Student: The target is the Mth938-like domain-containing protein from Burkholderiales: MDFQSDTAFQHRITAYGPGWIEVDGERQNSSLLLSSKTGILSWPYPRFDTLDEQAFSQLLQYRPQIIVFGSGSQLRFPRPTWIKALIQQQIGVETMDLYAACRTYNILASEGRNTIFAALIESPDTP

The starting minibinder is: MSKEEVIKKIEELLEEIEKNAESEEEEKLAEQVKTYKEFFIENDIDNPEFFLDQLKQWVRRFRELNQ

Folding the sequences together gives this model.
Amino acid sequence: MDFQSDTAFQHRITAYGPGWIEVDGERQNSSLLLSSKTGILSWPYPRFDTLDEQAFSQLLQYRPQIIVFGSGSQLRFPRPTWIKALIQQQIGVETMDLYAACRTYNILASEGRNTIFAALIESPDTP
Amino acid sequence: MSKEEVIKKIEELLEEIEKNAESEEEEKLAEQVKTYKEFFIENDIDNPEFFLDQLKQWVRRFRELNQ
């Protein structure tokens, strides 16, 4: 999926496809965090089964208003215990598959929300 | 808003989702809302009204953007 916009806001998803997303015109093939305030940040979780509480609790340091979790090619939900710390700090976590998450992130970021997109991007060669 | 009132509102949301679910993804959504209700019941959440509001907003965006 490609889309073009004359109304640029920094740090947005500009395209996506199998095993990749495009941030500000640059293709990304590995899991990442995308901050609407600072851009791409490291998130070294190659598969859903490698996620844990640390994967989510570390996001507190960025003080987002909301987190969009793109769970990869299929809808998979984090355990509530993984996101308890975020909930307690009044940070919403919205889970969707990767493509829906891309669209959701762009909407929230374009509205000026301090948003983190936690994008799980799994290798096509991983079983 | 009391904890009991929030629980009741979550149950109303869950019932509405279950009544109108037409896809596997909406059924999974309903299961997850139930999981969040159980989590809310079992834990002391500092701002119950905010929790409810965020859950409602997530459900709304999910249904609008995952169709």
């Amino acid at each position: 999926m490609d889309f073009q916009s004359d109304t640029a806001f920094q740090h947005r998803i500009t395209a996506y496809g199998p095993g990749w997303i495009e941030v500000d015109g640059e293709r990304q093939n590995s899991s990442l965090l995308l901050s609407s305030k600072t851009g791409i940040l490291s998130w070294p979780y190659p598969r859903f089964d490698t996620l844990d509480e640390q994967a989510f609790s570390q996001l507190l340091q960025y003080r987002p208003q909301i987190i969009v979790f793109g769970s990869g090619s299929q809808l998979r939900f984090p355990r509530p215990t993984w996101i308890k710390a975020l909930i307690q700090q009044q940070i919403g976590v919205e889970t969707m598959d990767l493509y829906a998450a891309c669209r959701t992130y762009n909407i929230l970021a374009s509205e000026g929300r301090n948003t983190i997109f936690a994008a799980l991007i799994e290798s096509p060669d991983t079983p | 808003m009391s904890k009991e009132e929030v629980i009741k509102k979550i149950e109303e949301l869950l019932e509405e989702i279950e009544k109108n679910a037409e896809s596997e993804e909406e059924e999974k959504l309903a299961e997850q809302v139930k999981t969040y209700k159980e989590f809310f019941i079992e834990n002391d959440i500092d701002n119950p009204e905010f929790f409810l509001d965020q859950l409602k907003q997530w459900v709304r965006r999910f249904r609008e953007l995952n169709q």

Tutor: Every structure and outcome here is a computed prediction, with no binding measurements behind it.

Student: Is there any binding penalty from R61E in the binder?

Tutor: Yes, a large one is predicted. R61, on helix 3, forms a salt bridge with target E94. Glutamate probably turns that attraction into repulsion, and the variant finds no reliable placement.

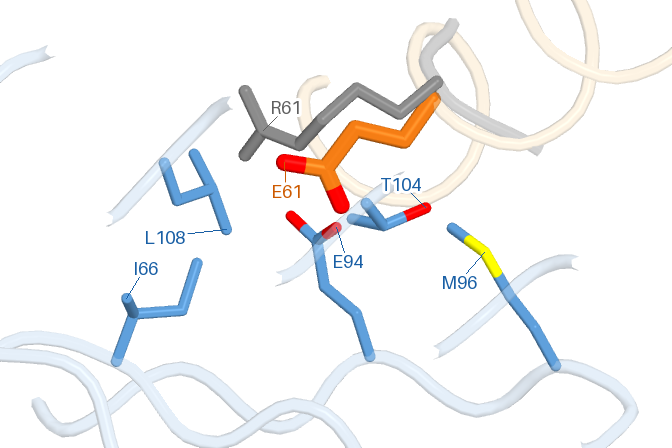
R61E is overlaid on the parent's pose near target E94 and M96, with the old side chain gray, the new one orange and target residues blue. Only one of the repeated predictions is pictured each time, with dashes for its possible hydrogen bonds; the description keeps to bonds found in a majority of the models.

Student: What does I45A do to complex formation?

Tutor: It is predicted to disfavour it. This loop residue only grazes the target, at I87 and Q88 before and Q90 after. But binder neighbours N43 and D44 lose hydrogen bonds to target K84 and Q88, so isoleucine may help shape the loop.

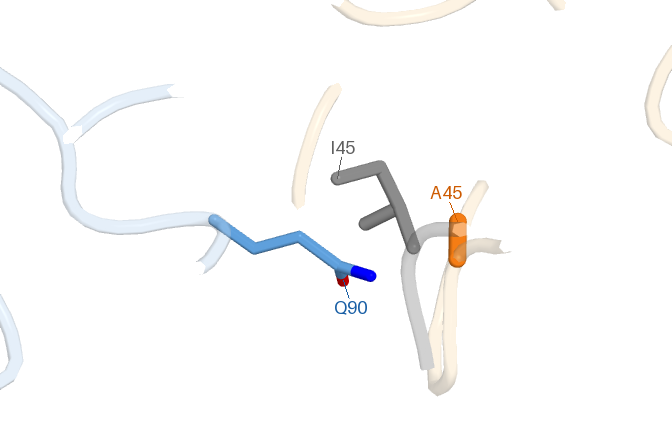
I45A is shown with target Q90.

Student: How does Q54N compare with the parent sequence in affinity?

Tutor: It is a close match in the prediction. Both amides rest against target G92 from helix 3, so the shorter one seems sufficient. The parent sequence stays.

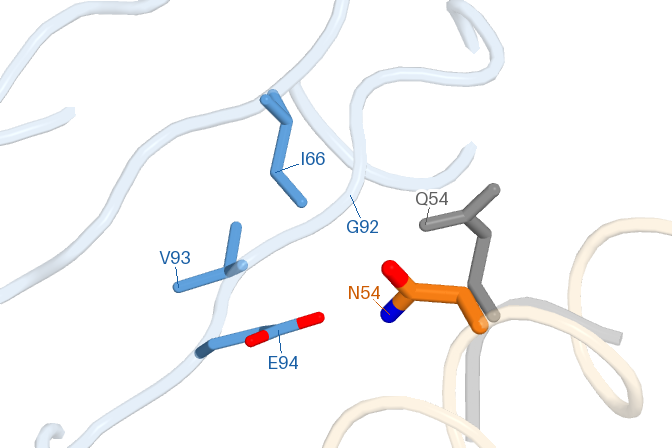
Q54N is shown with target G92, V93 and E94.

Student: Does F39Y together with R61Q cost anything?

Tutor: Yes, predicted binding suffers badly, and no dependable pose emerges. F39, on helix 2, normally lies against target P80, K84 and I87, while neutral glutamine cannot replace R61's salt bridge. This round cannot divide the blame.

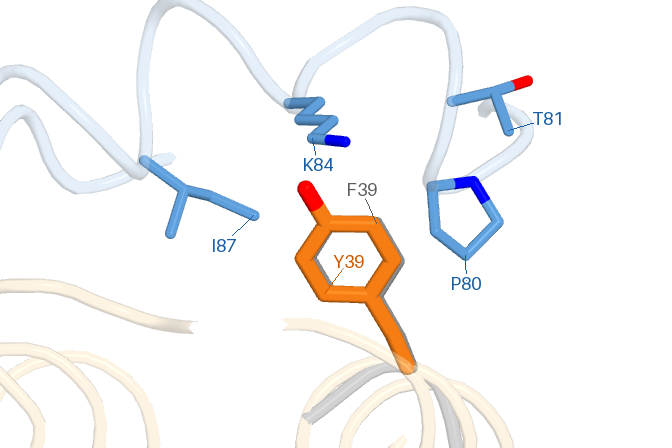
F39Y is overlaid on the parent's pose near target P80, K84 and I87.

Student: What should I expect from F39Y alone?

Tutor: Complex formation is predicted to be disfavoured, though less than with the pair. Tyrosine keeps target P80 but loses K84 and I87. Its added hydroxyl may fit poorly on this largely nonpolar patch.

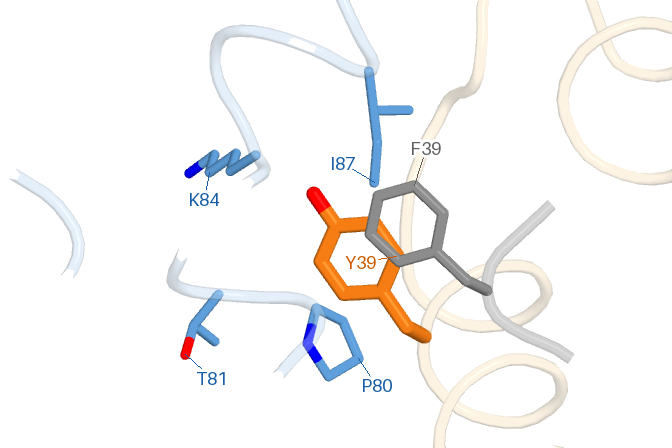
F39Y is shown with target P80, T81, K84 and I87.

Student: How does F39M measure up?

Tutor: Its predicted affinity falls short of the parent's. Methionine touches the same three target residues as phenylalanine, so local contacts don't explain this. Farther away, binder L65 loses target R103 and I107; perhaps a rigid ring seats the binder better.

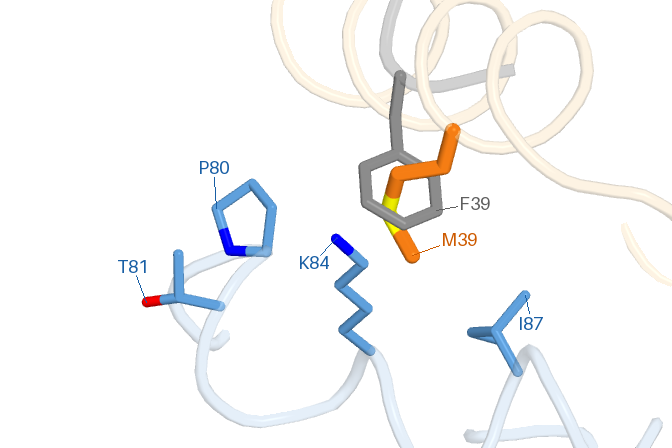
F39M is shown with target P80, K84 and I87.

Student: Is there a penalty for F51I?

Tutor: None is predicted, and no bonus either. The pose shifts, but isoleucine on helix 3 still meets target I87, suggesting that another sizeable hydrophobic side chain can serve. We keep F51.

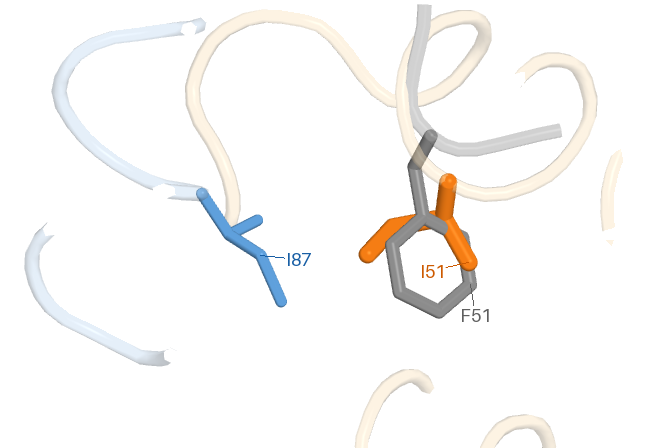
F51I is shown with target I87.

Student: What is the forecast for W58A?

Tutor: Complex formation is predicted to be strongly favoured. Tryptophan, on helix 3, touches target F77 and E94 and hydrogen-bonds to the T95 backbone; alanine keeps only F77. Yet the binder resettles, bringing its L29 and Y36 onto F77, with Y36 also bonding to the target's P78 backbone. The bulky ring probably obstructs this arrangement. W58A joins the parent sequence.

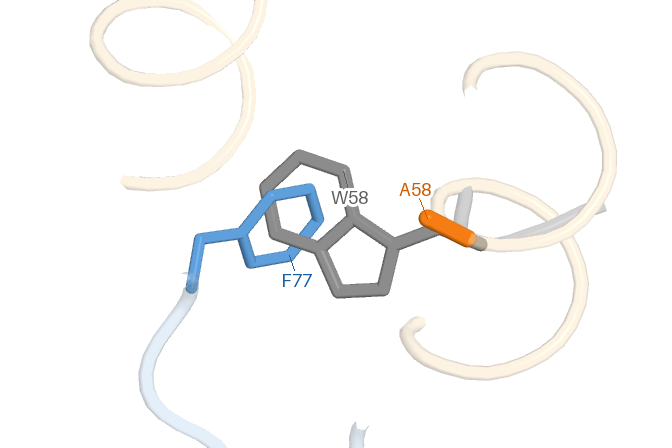
W58A is shown with target F77.

Student: How does Y36L with N43R compare with that new parent?

Tutor: It falls far short in the prediction, with no trustworthy pose. Leucine cannot make Y36's hydrogen bond from helix 2, and arginine puts a positive charge where loop residue N43 bonds to the target's positive K84. Either could be responsible.

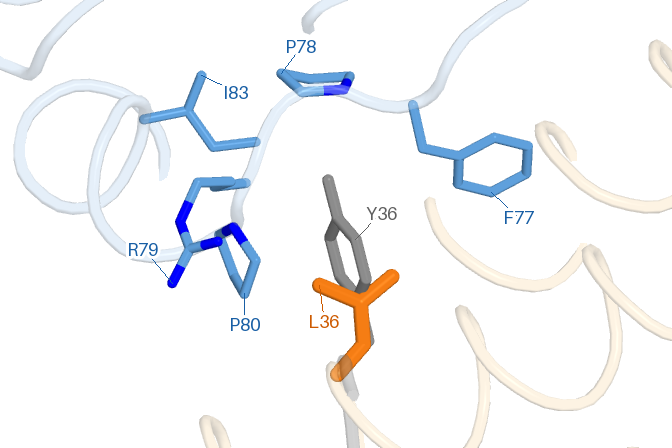
Y36L is overlaid on the parent's pose near target F77, P78 and P80.

Student: Any penalty from F50L plus Q57V?

Tutor: Yes, a heavy one is expected. On helix 3, position 50 trades target I91 for I87 and G92 while keeping Q90, and position 57 goes from skimming E94 to touching L75 and F77. Meanwhile the binder's loop loses hydrogen bonds to target Q88 and Q90, and F51 leaves I87. The new contacts apparently cannot compensate.

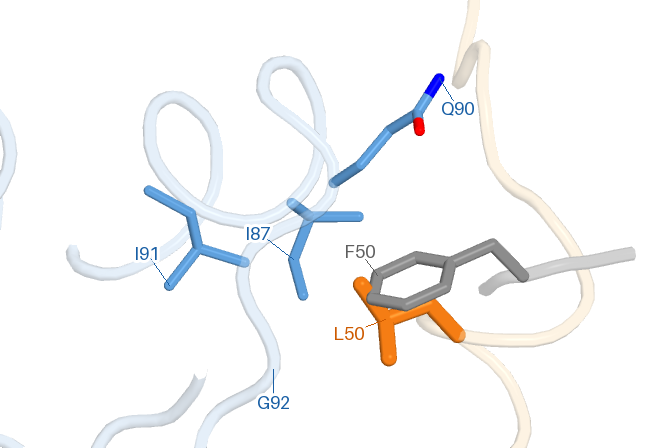
F50L is shown with target I87, Q90, I91 and G92.

Student: What happens to complex formation with Y36S and I45P?

Tutor: It is predicted to be about unchanged, so neither is kept. Serine gives up target F77 and the P78 hydrogen bond, while proline, like isoleucine, only brushes I87. Binder Q32 now bonds to P78 and Q57 reaches F77, which may offset the losses, including R61's salt bridge.

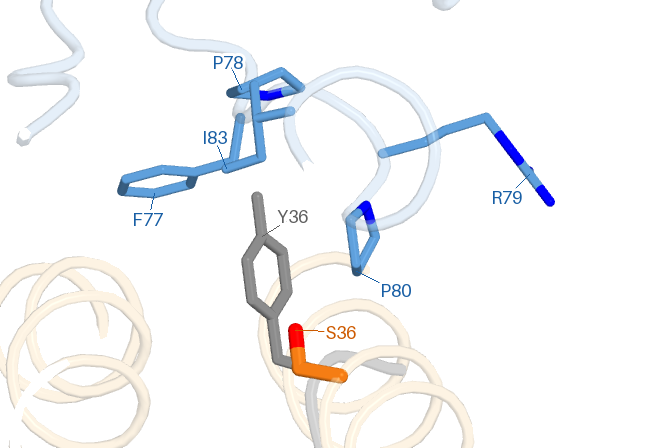
Y36S is shown with target F77, P78 and P80.

Student: Where does N47S with F51A stand against the parent?

Tutor: Far below it in predicted affinity. Serine in the loop keeps the hydrogen bond to target Q90 but loses the packing, and alanine scarcely reaches target I87. Both shrink the contact surface, though their effects aren't separated here.

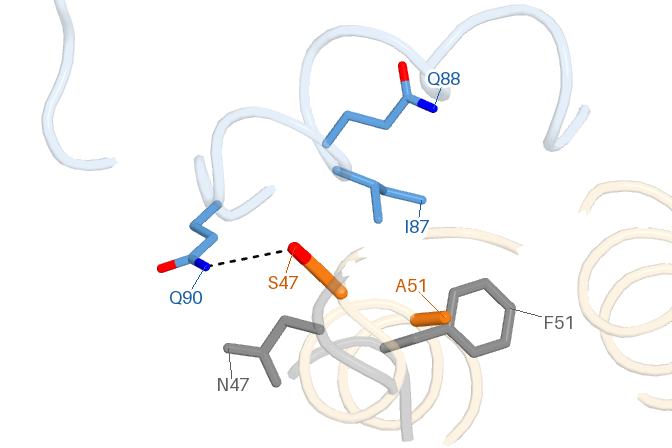
N47S and F51A are shown with target I87, Q88 and Q90.

Student: Does L65K carry a penalty?

Tutor: No, the prediction is a bonus. Near the end of helix 3, leucine's contact with target M96 gives way to a salt bridge between lysine and target D97. That charge pairing plausibly explains the gain, and L65K enters the parent sequence.

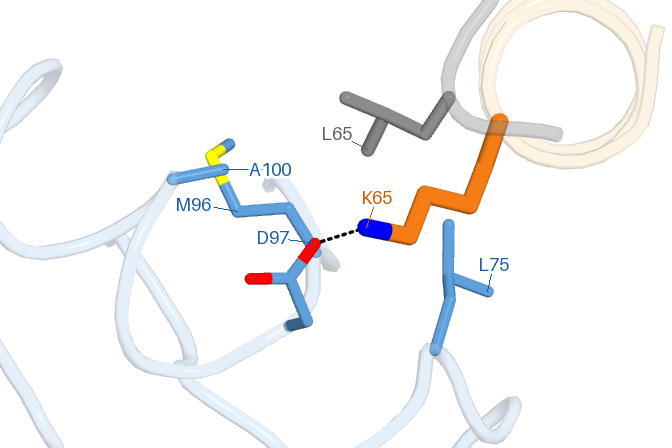
L65K is shown with target M96 and D97.

Student: What do you predict for L29K with Y36W?

Tutor: Complex formation should be strongly disfavoured. Lysine on helix 2 still touches target F77, but brings a charge to a hydrophobic contact. Tryptophan keeps target P80 and gains I83, losing F77 and the P78 hydrogen bond. Binder F62 also leaves F77, so the pair may disrupt packing around that ring.

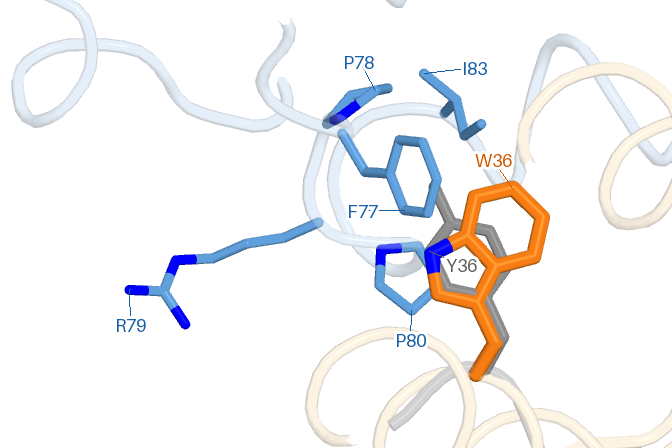
Y36W is shown with target F77, P80 and I83.

Student: How does F51A by itself compare?

Tutor: Its modelled affinity is far lower. Alanine still touches target I87, but binder I45 loses that residue and N43 stops packing against target K84. Since isoleucine is tolerated in an earlier parent, hydrophobic bulk seems to matter more than aromaticity.

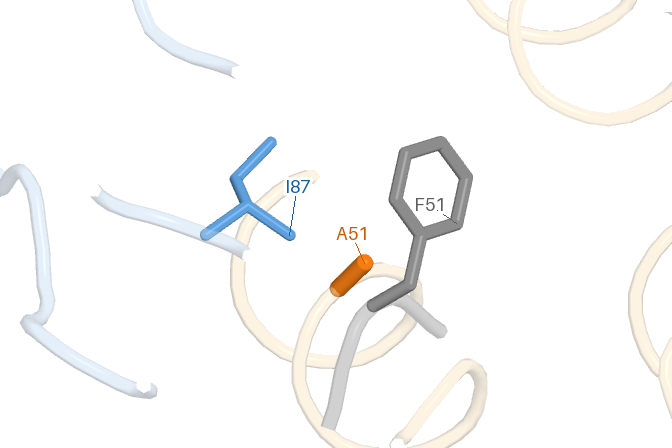
F51A is shown with target I87.

Student: Is there a cost to N43H with N66Y?

Tutor: None; binding is predicted to improve. Histidine stays against target K84 but gives up asparagine's hydrogen bond. At the tip of helix 3, where N66 has no lasting contact, tyrosine hydrogen-bonds to the target's L75 backbone. Its longer reach may help, but neither substitution is tried alone. Both go into the parent sequence.

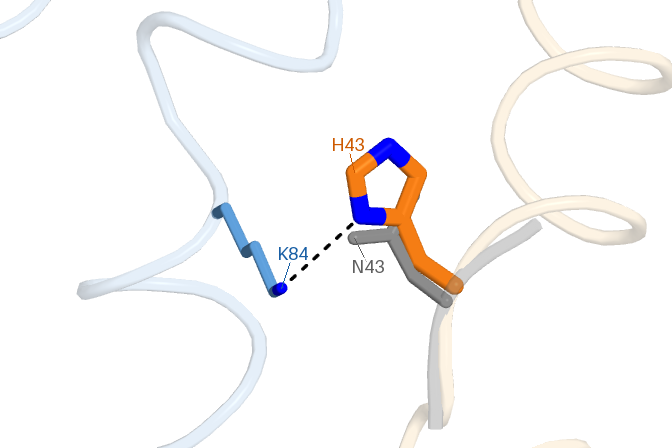
N43H is shown with target K84.

Student: How do F39D and N47S affect complex formation?

Tutor: They are predicted to disfavour it strongly. Aspartate gains a salt bridge to target R79 and hydrogen bonds to T81, but leaves K84, while serine loses hold of target Q90. Binder T35 and Y36 also lose contacts. The new polar bonds seem a poor trade for that packing.

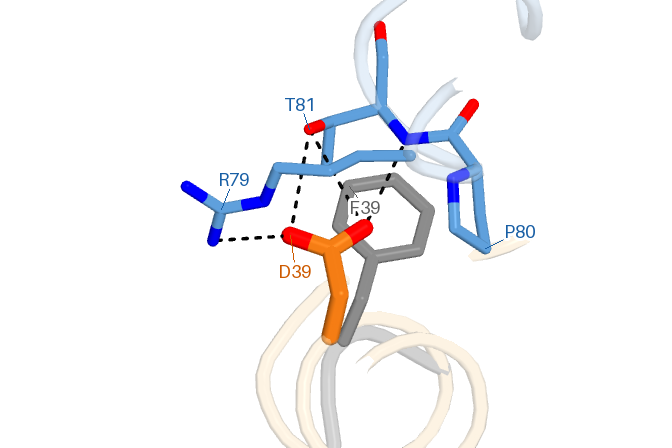
F39D is shown with target R79, P80 and T81.

Student: And how does A58Q compare with the parent sequence?

Tutor: It falls short in predicted affinity. Glutamine touches target F77 as alanine does, but binder Q32 loses its hydrogen bond to that residue's backbone and V59 loses contact with it. Like tryptophan, glutamine may simply take up too much room.

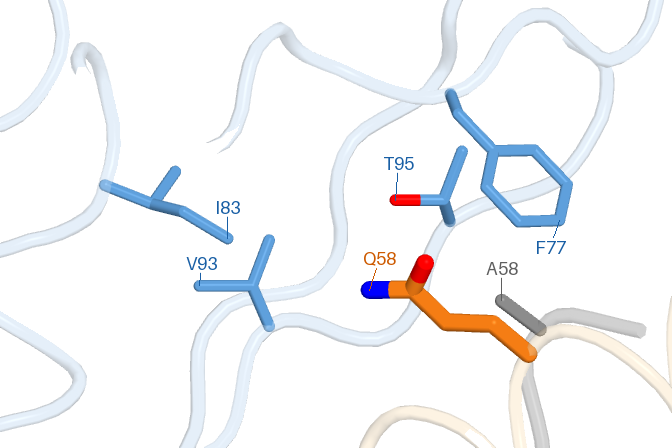
A58Q is shown with target F77, I83, V93 and T95.

Student: Which design comes out best overall?

Tutor: The one carrying W58A, L65K, N43H and N66Y, which has a confidently modelled interface and is predicted to bind far better than the start: MSKEEVIKKIEELLEEIEKNAESEEEEKLAEQVKTYKEFFIEHDIDNPEFFLDQLKQAVRRFREKYQ

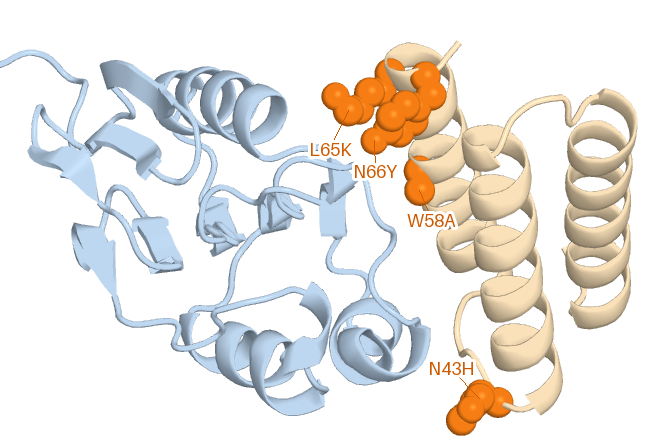
The final complex shows the target in pale blue and the binder in pale orange, with changed side chains as orange spheres.

Student: What does this target want from a binder?

Tutor: The predictions favour close, mostly hydrophobic packing around target F77, supplied by binder L29, Y36, L55, V59 and F62, with a small residue at 58 to leave room. They favour phenylalanine at binder 39, against target P80 and K84, and a substantial hydrophobic side chain at 51, against target I87. Nearby, binder F50 and the loop from 43 to 47 cover the target's K84 to I91 stretch, with hydrogen bonds to Q88 and Q90.

Positive charges at binder 61 and 65 suit target E94 and D97. H43 and Y66 are favoured as a pair, while 54 accepts either amide and 36 can be serine, at least alongside P45.

The predictions argue against glutamate at 61, bulk at 58, alanine at 45 or 51, and tyrosine or methionine at 39. An extra hydrogen bond or salt bridge is no assured gain when it displaces the surrounding packing.